# Tuning a nanobody against a TfoX N-terminal domain protein

The target is a TfoX N-terminal domain-containing protein from Hyphomicrobiales: MLSQGELDDLFCAFGPVRTRPMFGGGGLYADGLMFAIDVDDCIFLKADSSLAEELERRGCRRFAYLARGREVKLNFWSVPEDALDAPEEMARLAHAALAYARSVAEQKARSGKARSSRPHKPPR

The starting nanobody is: QVQLVESGGGLVQAGGSLRLSCAASGFTSSSYITRWYRQAPGKEREWVAAIRSRSGATYYADSVKGRFTISRDNAKNTVYLQMNSLKPEDTAVYYCNVLVMLSGGRLKSYWGQGTQVTVSA

Predicted structure:
Amino acid sequence: MLSQGELDDLFCAFGPVRTRPMFGGGGLYADGLMFAIDVDDCIFLKADSSLAEELERRGCRRFAYLARGREVKLNFWSVPEDALDAPEEMARLAHAALAYARSVAEQKARSGKARSSRPHKPPR
Amino acid sequence: QVQLVESGGGLVQAGGSLRLSCAASGFTSSSYITRWYRQAPGKEREWVAAIRSRSGATYYADSVKGRFTISRDNAKNTVYLQMNSLKPEDTAVYYCNVLVMLSGGRLKSYWGQGTQVTVSA
């Protein structure tokens, strides 16, 4: 896992980043939302379909892990090498990841307030 | 293999100046970050400044802003830290560090041996 100083440098144009431990690595948070993960010193950004298509075209890889011998893929994609050199580009990508994380959290909050359908019981 | 060699440390009076150098070799990556850290006796190593390899973008710790300037000479593959208006609290071993991205996106740091800077009152 990267140190706080390394994360501060990488995300200097984006803003402050906090970390929390998670399975196999750490979660990267901004505004209380997890927008990225750090696994084995590789940073993966939380990506909706639009960001995922961009990162795939740029040669980035999707995060995956083995569970009971099966590959499980998550909606996180590695940062591209050229963003390492370009703090504003890293910030653009991180803001896109954070925006997606925020939209997911807002959807969850709205779903949590809506009444769920109860199972239908058939008549006797 | 990656090698980083710092030089330019020494003894200087408060208010004086020094220029540190970090000569780098053995890289295969075109995008990397060169950084200076420092460690005073009995303290944790702290970040000082960074410069990007291609863009040349620079960043500084608050404690050195306005006094220190990081720069790069591409022809010599050398990064400099110009330290002006030095204070006794700047006394430390200064380390060069390079952060590169390896195949598969893994980030890796490489460290130099350090050079001593001593600022007398």

The site is largely helical and acidic. Target Glu6, Asp9, Glu81 and Asp85 lie among hydrophobic residues such as Leu10, Leu84 and Pro87, with Asp41 and Arg61 in nearby loops.

All structures and outcomes here come from a structural model: they are plausible predictions, not measurements. Numbering runs sequentially along each chain rather than following an antibody scheme. Each round mutates the nanobody and is compared with the template, the best design so far.

## Round 1: Arg52Val

Q: What happens when Arg52 in CDR2 becomes valine?

A: Computed binding goes down sharply. Arg52 forms a salt bridge with target Asp9, hydrogen-bonds to the backbone of Asp9 and Leu84, and rests against Asp85 and Pro87. With valine, the model cannot place the nanobody reliably. This template's pose seems to depend on arginine's reach and charge.

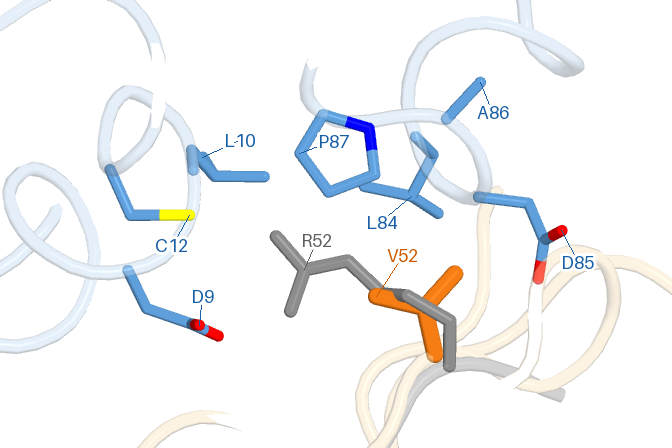
Arg52Val laid onto the earlier pose near target Asp9, Leu84, Asp85 and Pro87, with the old side chain gray, the new one orange and target residues blue. The close-ups each come from a single predicted structure, whose polar contacts are dashed; a bond that most other predictions lack is treated as absent in the text.

## Round 2: Arg52Lys

Q: How does lysine fare at the same position?

A: The predicted effect is negative. Lys52 keeps only a contact with target Asp85, and binder Ser55 loses a hydrogen bond to that residue. Charge alone appears insufficient: lysine lacks the broad guanidinium group that lets arginine bond in several directions.

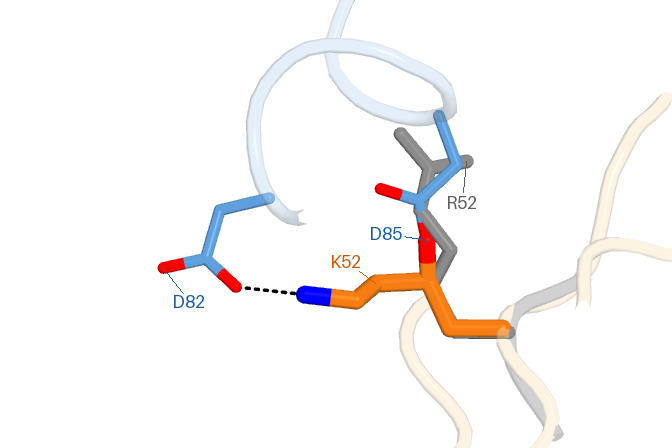
Arg52Lys near target Asp82 and Asp85, with the old binder laid onto the new pose.

## Round 3: Arg52Lys + Ala57Val

Q: What if Arg52Lys is paired with Ala57Val, also in CDR2?

A: The pair underperforms in silico. Lys52 hydrogen-bonds to the backbone of target Leu84 and touches Asp85 and Pro87, but misses Asp9. Val57 does not hold alanine's contact with target Pro87. Binder Ser31 gains a bond to the target's Glu81 backbone, apparently too little to compensate.

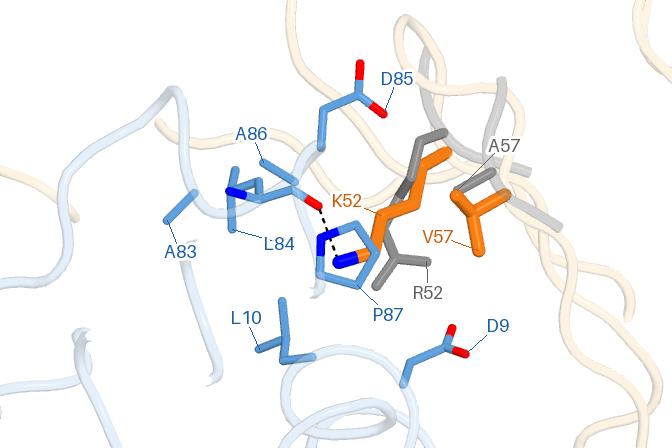
Arg52Lys + Ala57Val beside target Asp9, Leu84, Asp85 and Pro87.

## Round 4: Arg52Leu

Q: What does leucine do at position 52?

A: The modelled interaction gets much weaker, and no dependable pose emerges. Leucine is larger than valine but equally unable to supply the salt bridge and hydrogen bonds that probably anchor this template.

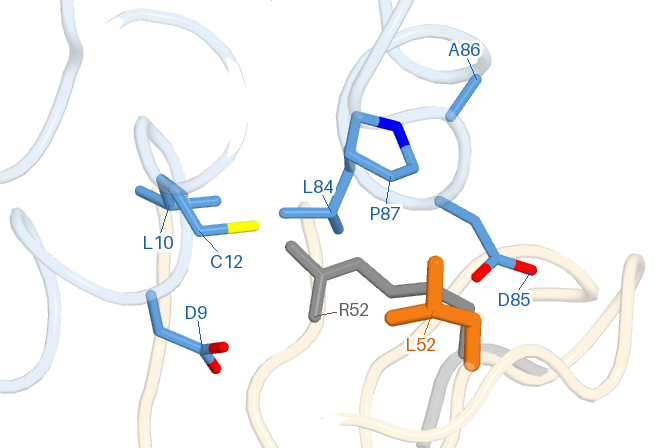
Arg52Leu near target Asp9, Leu84, Asp85 and Pro87.

## Round 5: Arg35Phe

Q: What follows from Arg35Phe in CDR1?

A: Computed binding goes down. Arg35 forms a salt bridge with target Glu6 and lies against Asp9. Phenylalanine touches both, but an uncharged ring is probably a poorer partner for their carboxylates.

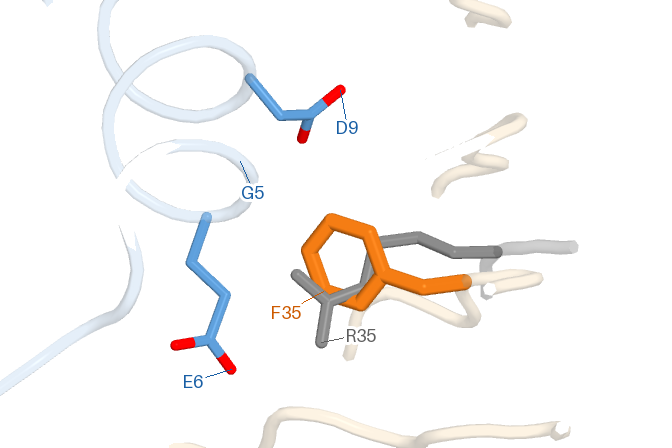
Arg35Phe beside target Gly5, Glu6 and Asp9.

## Round 6: Ser31Thr + Arg52Tyr

Q: How does Ser31Thr in CDR1 combine with Arg52Tyr?

A: The predicted effect is negative. Thr31 adds a hydrogen bond to target Glu81 and a contact with Leu84. Tyr52 covers target Leu84, Asp85 and Pro87 without arginine's polar bonds. Binder Arg35 also loses its salt bridge to target Glu6, and binder Met101 leaves target Pro80. The lost charge pairs may outweigh the gains, though neither mutation is isolated.

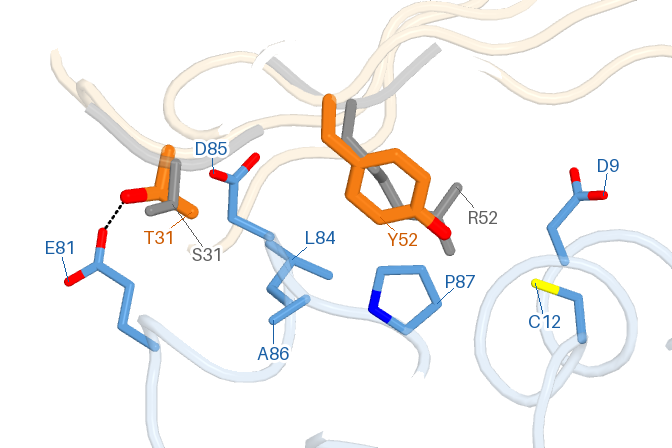
Ser31Thr + Arg52Tyr with target Asp9, Glu81, Leu84, Asp85 and Pro87.

## Round 7: Ile33Tyr + Arg35Lys

Q: What comes of Ile33Tyr and Arg35Lys together in CDR1?

A: This variant underperforms in silico. Tyr33 keeps isoleucine's contact with target Leu84, reaches Leu10 and hydrogen-bonds to Asp9. Lys35 pairs with target Asp9 instead of Glu6. Binder Ser31 gains a bond to target Glu81, but binder Arg52 loses its Asp9 salt bridge and Ser55 loses bonds to target Asp85. The newcomers may compete with Arg52 for the same carboxylate.

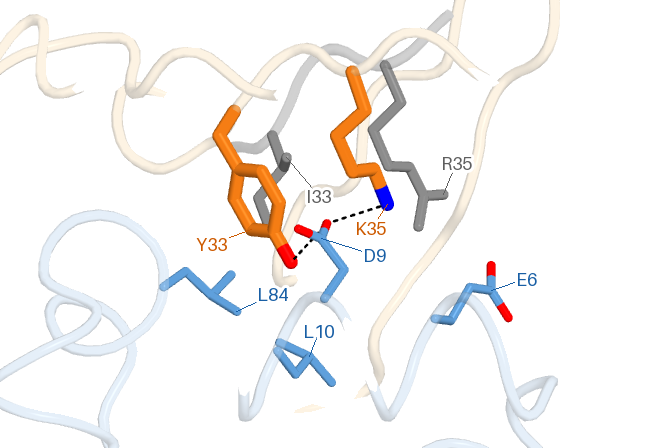
Ile33Tyr + Arg35Lys facing target Glu6, Asp9, Leu10 and Leu84.

## Round 8: Leu99Met

Q: What happens when Leu99 in CDR3 becomes methionine?

A: The modelled interaction gets stronger. Met99 keeps leucine's contact with target Leu10 and extends to Glu6, while binder Ser31 comes away from target Glu81. A longer, unbranched side chain probably follows this helix surface more closely. Leu99Met enters the template.

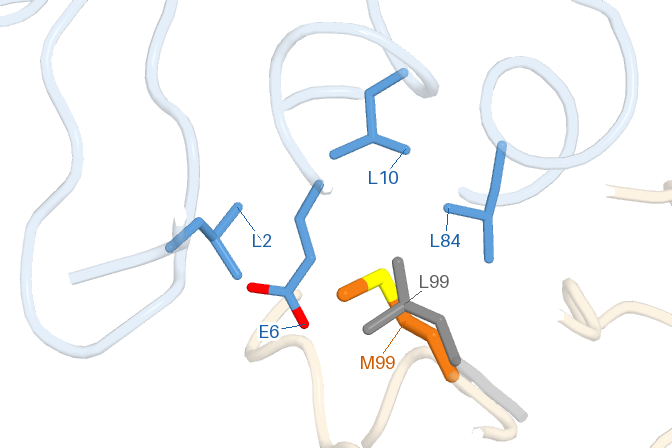
Leu99Met among target Leu2, Glu6, Leu10 and Leu84.

## Round 9: Ile33Val + Arg54Lys

Q: What is the effect of Ile33Val in CDR1 with Arg54Lys in CDR2?

A: Computed binding is about the same. Val33 still touches target Leu84. Lys54 lies against target Asp85 and keeps the hydrogen bond to it, which comes from the binder's backbone and so needs no particular side chain. The template stays.

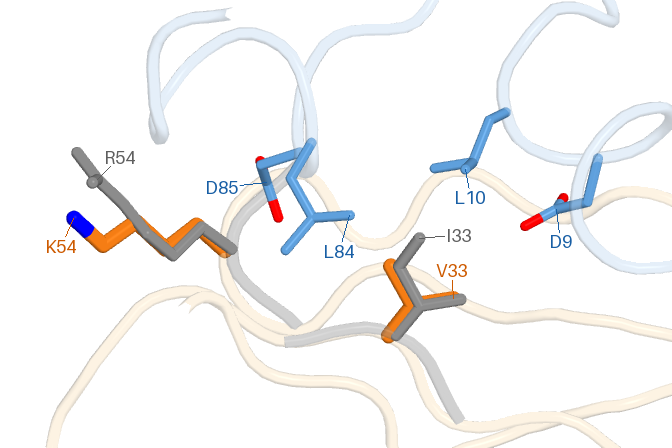
Ile33Val + Arg54Lys near target Leu84 and Asp85.

## Round 10: Arg52Val

Q: How does Arg52Val behave with Met99 in place?

A: The predicted effect is strongly negative. Val52 touches only target Pro87, giving up arginine's bonds to Asp9 and Leu84. Binder residues 54 and 55 lose hydrogen bonds to target Asp85. New bonds from binder Tyr37 to the target's Gly5 backbone and from binder Tyr59 to target Glu88 do not compensate. Arg52 still seems to hold CDR2 in place.

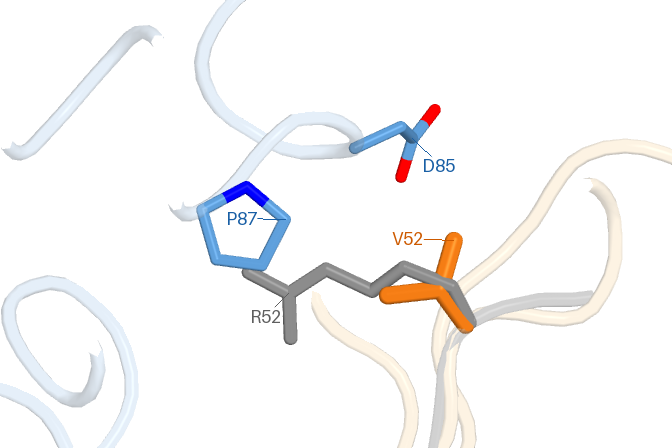
Arg52Val near target Asp85 and Pro87, with the old binder laid onto the new pose.

## Round 11: Ser55Asn

Q: What does Ser55Asn do in CDR2?

A: Computed binding goes down. Ser55 hydrogen-bonds to target Asp85 through both backbone and side chain, whereas Asn55 finds no lasting contact. Binder Ser53 picks up a bond to Asp85, but Arg52 loses its salt bridge with target Asp9. Asparagine may be too large for this close arrangement.

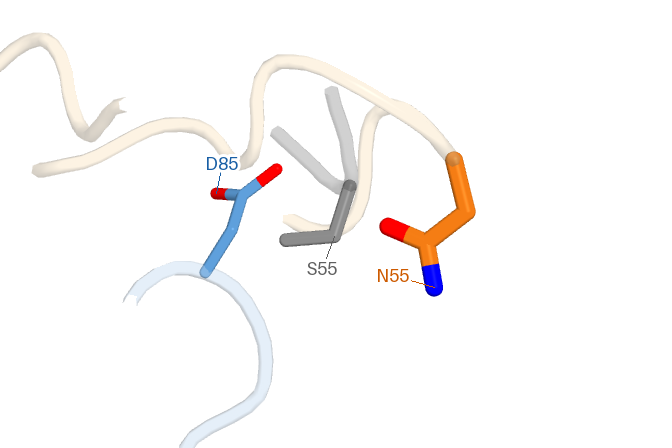
Ser55Asn next to target Asp85.

## Round 12: Ile33Asn

Q: What happens with asparagine in place of Ile33 in CDR1?

A: The modelled interaction gets much stronger, and the pose shifts. Where isoleucine touches target Leu84, Asn33 meets Asp85 and hydrogen-bonds to its backbone. Binder Arg35 gains a salt bridge with Asp85 and a bond to the target's Leu84 backbone, and framework Tyr37 reaches target Gly5. Binder Arg52 gives up its bonds to target Asp9 and Leu84.

A short amide can bond to exposed backbone as isoleucine and valine cannot, which may favor the new seating. CDR1 appears to take over the anchoring role. Ile33Asn is carried forward.

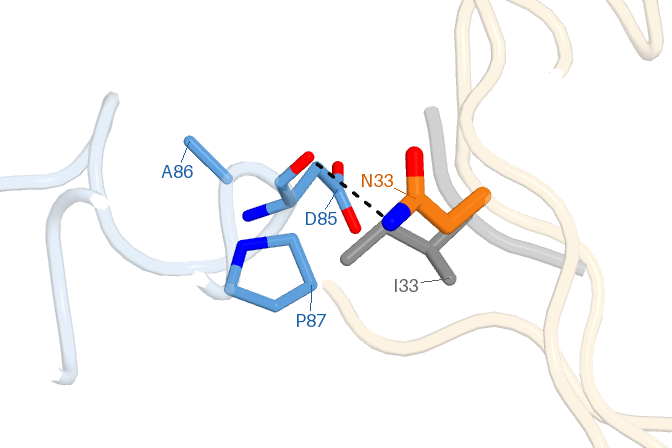
Ile33Asn near target Asp85, Ala86 and Pro87, with the old binder laid onto the new pose.

## Round 13: Met99Ile + Met101Tyr

Q: How do Met99Ile and Met101Tyr fare together in CDR3?

A: They underperform by a wide margin in silico. Ile99 keeps target Glu6 and Leu10 but trades Leu84 for Leu2. Tyr101 keeps target Glu81 and trades Val79 for Leu84. Binder Asn33 gains a bond to the Leu84 backbone, but Arg35 loses its salt bridge with target Asp85, and framework Tyr37 and Trp47 lose contact with target Glu6 and Gly5, respectively. Stiffer side chains may unseat the nanobody, though either mutation could be responsible.

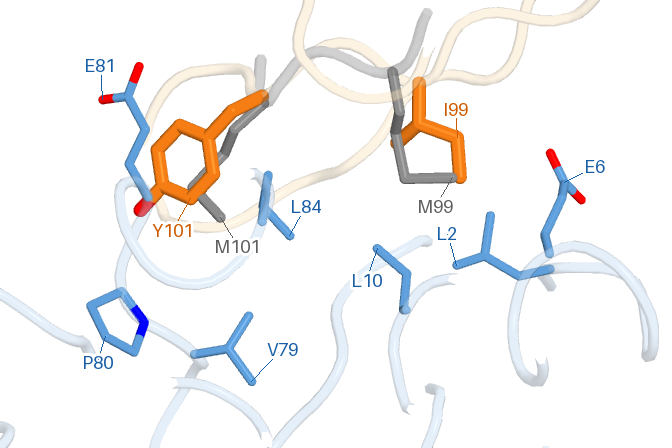
Met99Ile + Met101Tyr with target Leu2, Glu6, Leu10, Val79, Glu81 and Leu84.

## Round 14: Tyr59Glu

Q: What follows when Tyr59 in CDR2 becomes glutamate?

A: Computed binding goes down steeply. Tyr59 lies across target Cys12, Pro87 and Glu88 and hydrogen-bonds to Glu88, whereas Glu59 only grazes Cys12 and Pro87. Binder Ser53 gains a bond to target Asp85, but Asn33 and Arg35 lose anchoring bonds to target Asp85 and Leu84. Removing the ring and bringing negative charge near Glu88 probably both hurt.

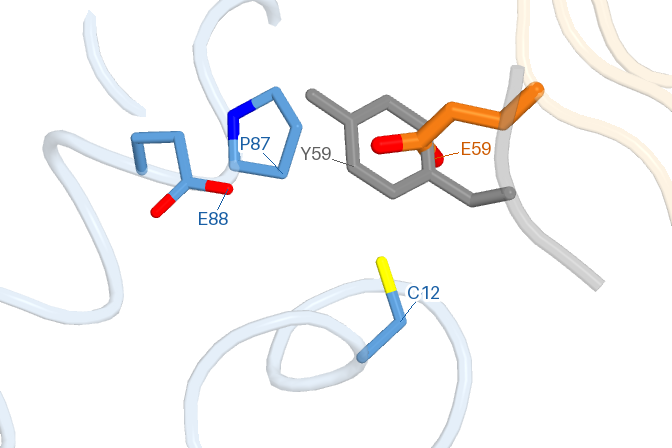
Tyr59Glu facing target Cys12, Pro87 and Glu88.

## Round 15: Tyr32Thr

Q: What is the effect of Tyr32Thr in CDR1?

A: The predicted effect is neutral. Both side chains merely brush target Asp85, suggesting that this position contributes little. Binder Met101 gains a contact with target Pro80, but the template stays.

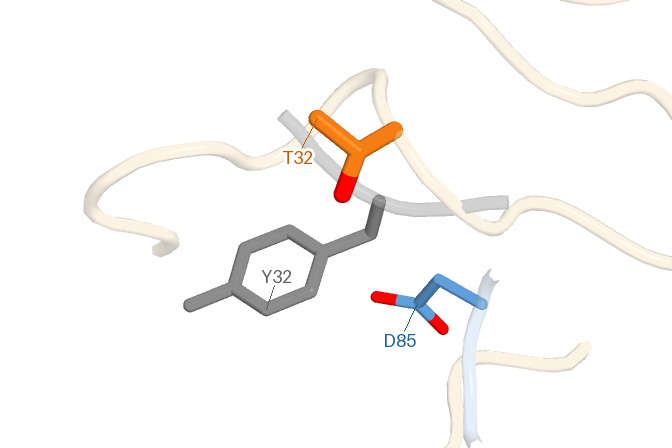
Tyr32Thr near target Asp85.

## Round 16: Arg52Val + Leu107Ile

Q: What happens when Arg52Val is paired with Leu107Ile in CDR3?

A: The pair outperforms the template in silico. In the shifted pose, Arg52 bonds to the backbone of target Asp85 and touches Ala86 and Pro87; valine keeps only Pro87. Ile107 preserves leucine's contacts with target Leu2, Ile43 and Leu84 and its backbone bond to Asp41. Binder Tyr37 and Met99 gain contact with target Asp9, and Met101 with target Pro80, while binder Tyr59 lies less closely against target Glu88.

Arginine is probably dispensable now that Asn33 and Arg35 anchor this region. Neither mutation is tested alone on this template, so the gain belongs to the pair, and both are kept.

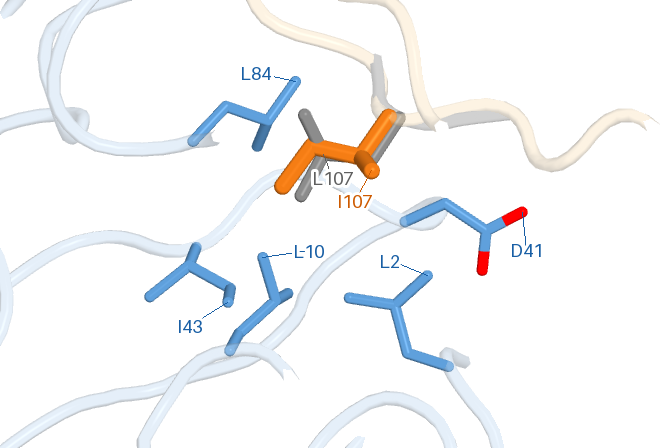
Leu107Ile among target Leu2, Leu10, Asp41, Ile43 and Leu84.

## Round 17: Gly105Arg

Q: What does Gly105Arg do in CDR3?

A: Computed binding is essentially unchanged. Gly105 skims target Asp41 and Cys42. Arg105 reaches target Ser78 and Arg61, bringing like charges together, and binder Gly104 loses its backbone bond to Arg61. Added contact may offset these costs. The template stays.

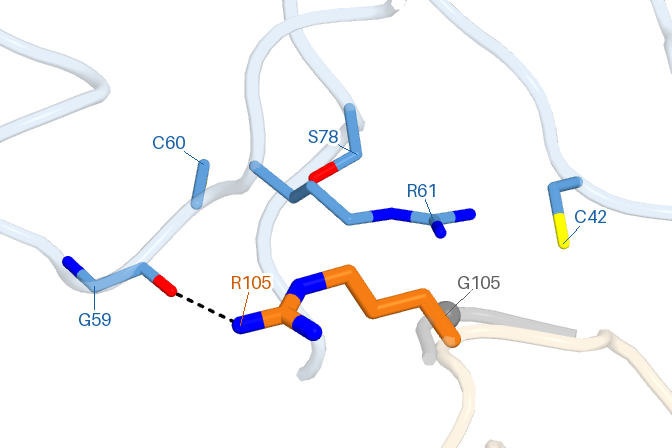
Gly105Arg near target Cys42, Arg61 and Ser78.

## The resulting design

The best design overall comes from round 16 and carries Ile33Asn + Arg52Val + Leu99Met + Leu107Ile. Its interface is modelled with confidence, and its predicted binding is much stronger than the starting nanobody's.

Its sequence is: QVQLVESGGGLVQAGGSLRLSCAASGFTSSSYNTRWYRQAPGKEREWVAAIVSRSGATYYADSVKGRFTISRDNAKNTVYLQMNSLKPEDTAVYYCNVMVMLSGGRIKSYWGQGTQVTVSA

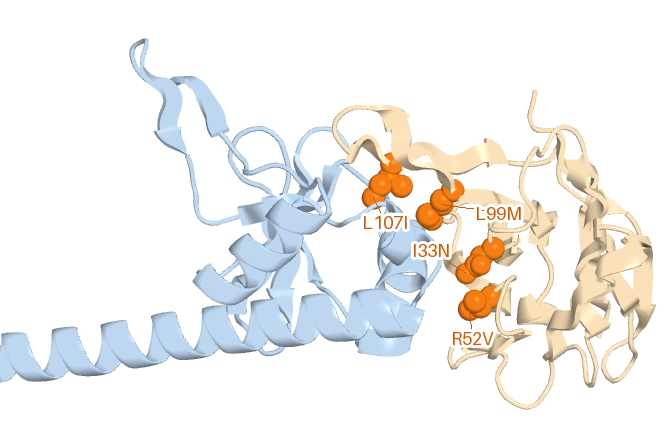
The final complex, with the target pale blue, the binder pale orange and side chains that differ from the start as orange spheres.

## What this target wants from a binder

The predictions favor a polar anchor in CDR1: a short amide at position 33 for the backbone of target Asp85, and arginine at 35 to pair with target Asp9 and Asp85. Position 52 depends on the pose. It needs arginine in the starting arrangement, while valine against target Pro87 serves in the shifted one.

Around this anchor, the model favors tyrosine at 59, covering target Cys12, Ala13 and Pro87 and bonding to Glu88. Flexible methionines at 99 and 101 fit the surface around target Leu10, Pro80 and Leu84, and a branched hydrophobic residue at 107 meets target Leu2, Ile43 and Leu84. Framework Tyr37 and Trp47 lie along the target helix bearing Gly5 and Asp9, and binder Gly104 and Ser109 bond to target Arg61 and Glu6, respectively, though none of these binder positions is varied.

The predictions argue against an acid at 59, an uncharged ring at 35, stiffening 99 and 101 together, and, in the starting pose, asparagine at 55. Above all, they disfavor removing an anchoring residue before another has taken over its job.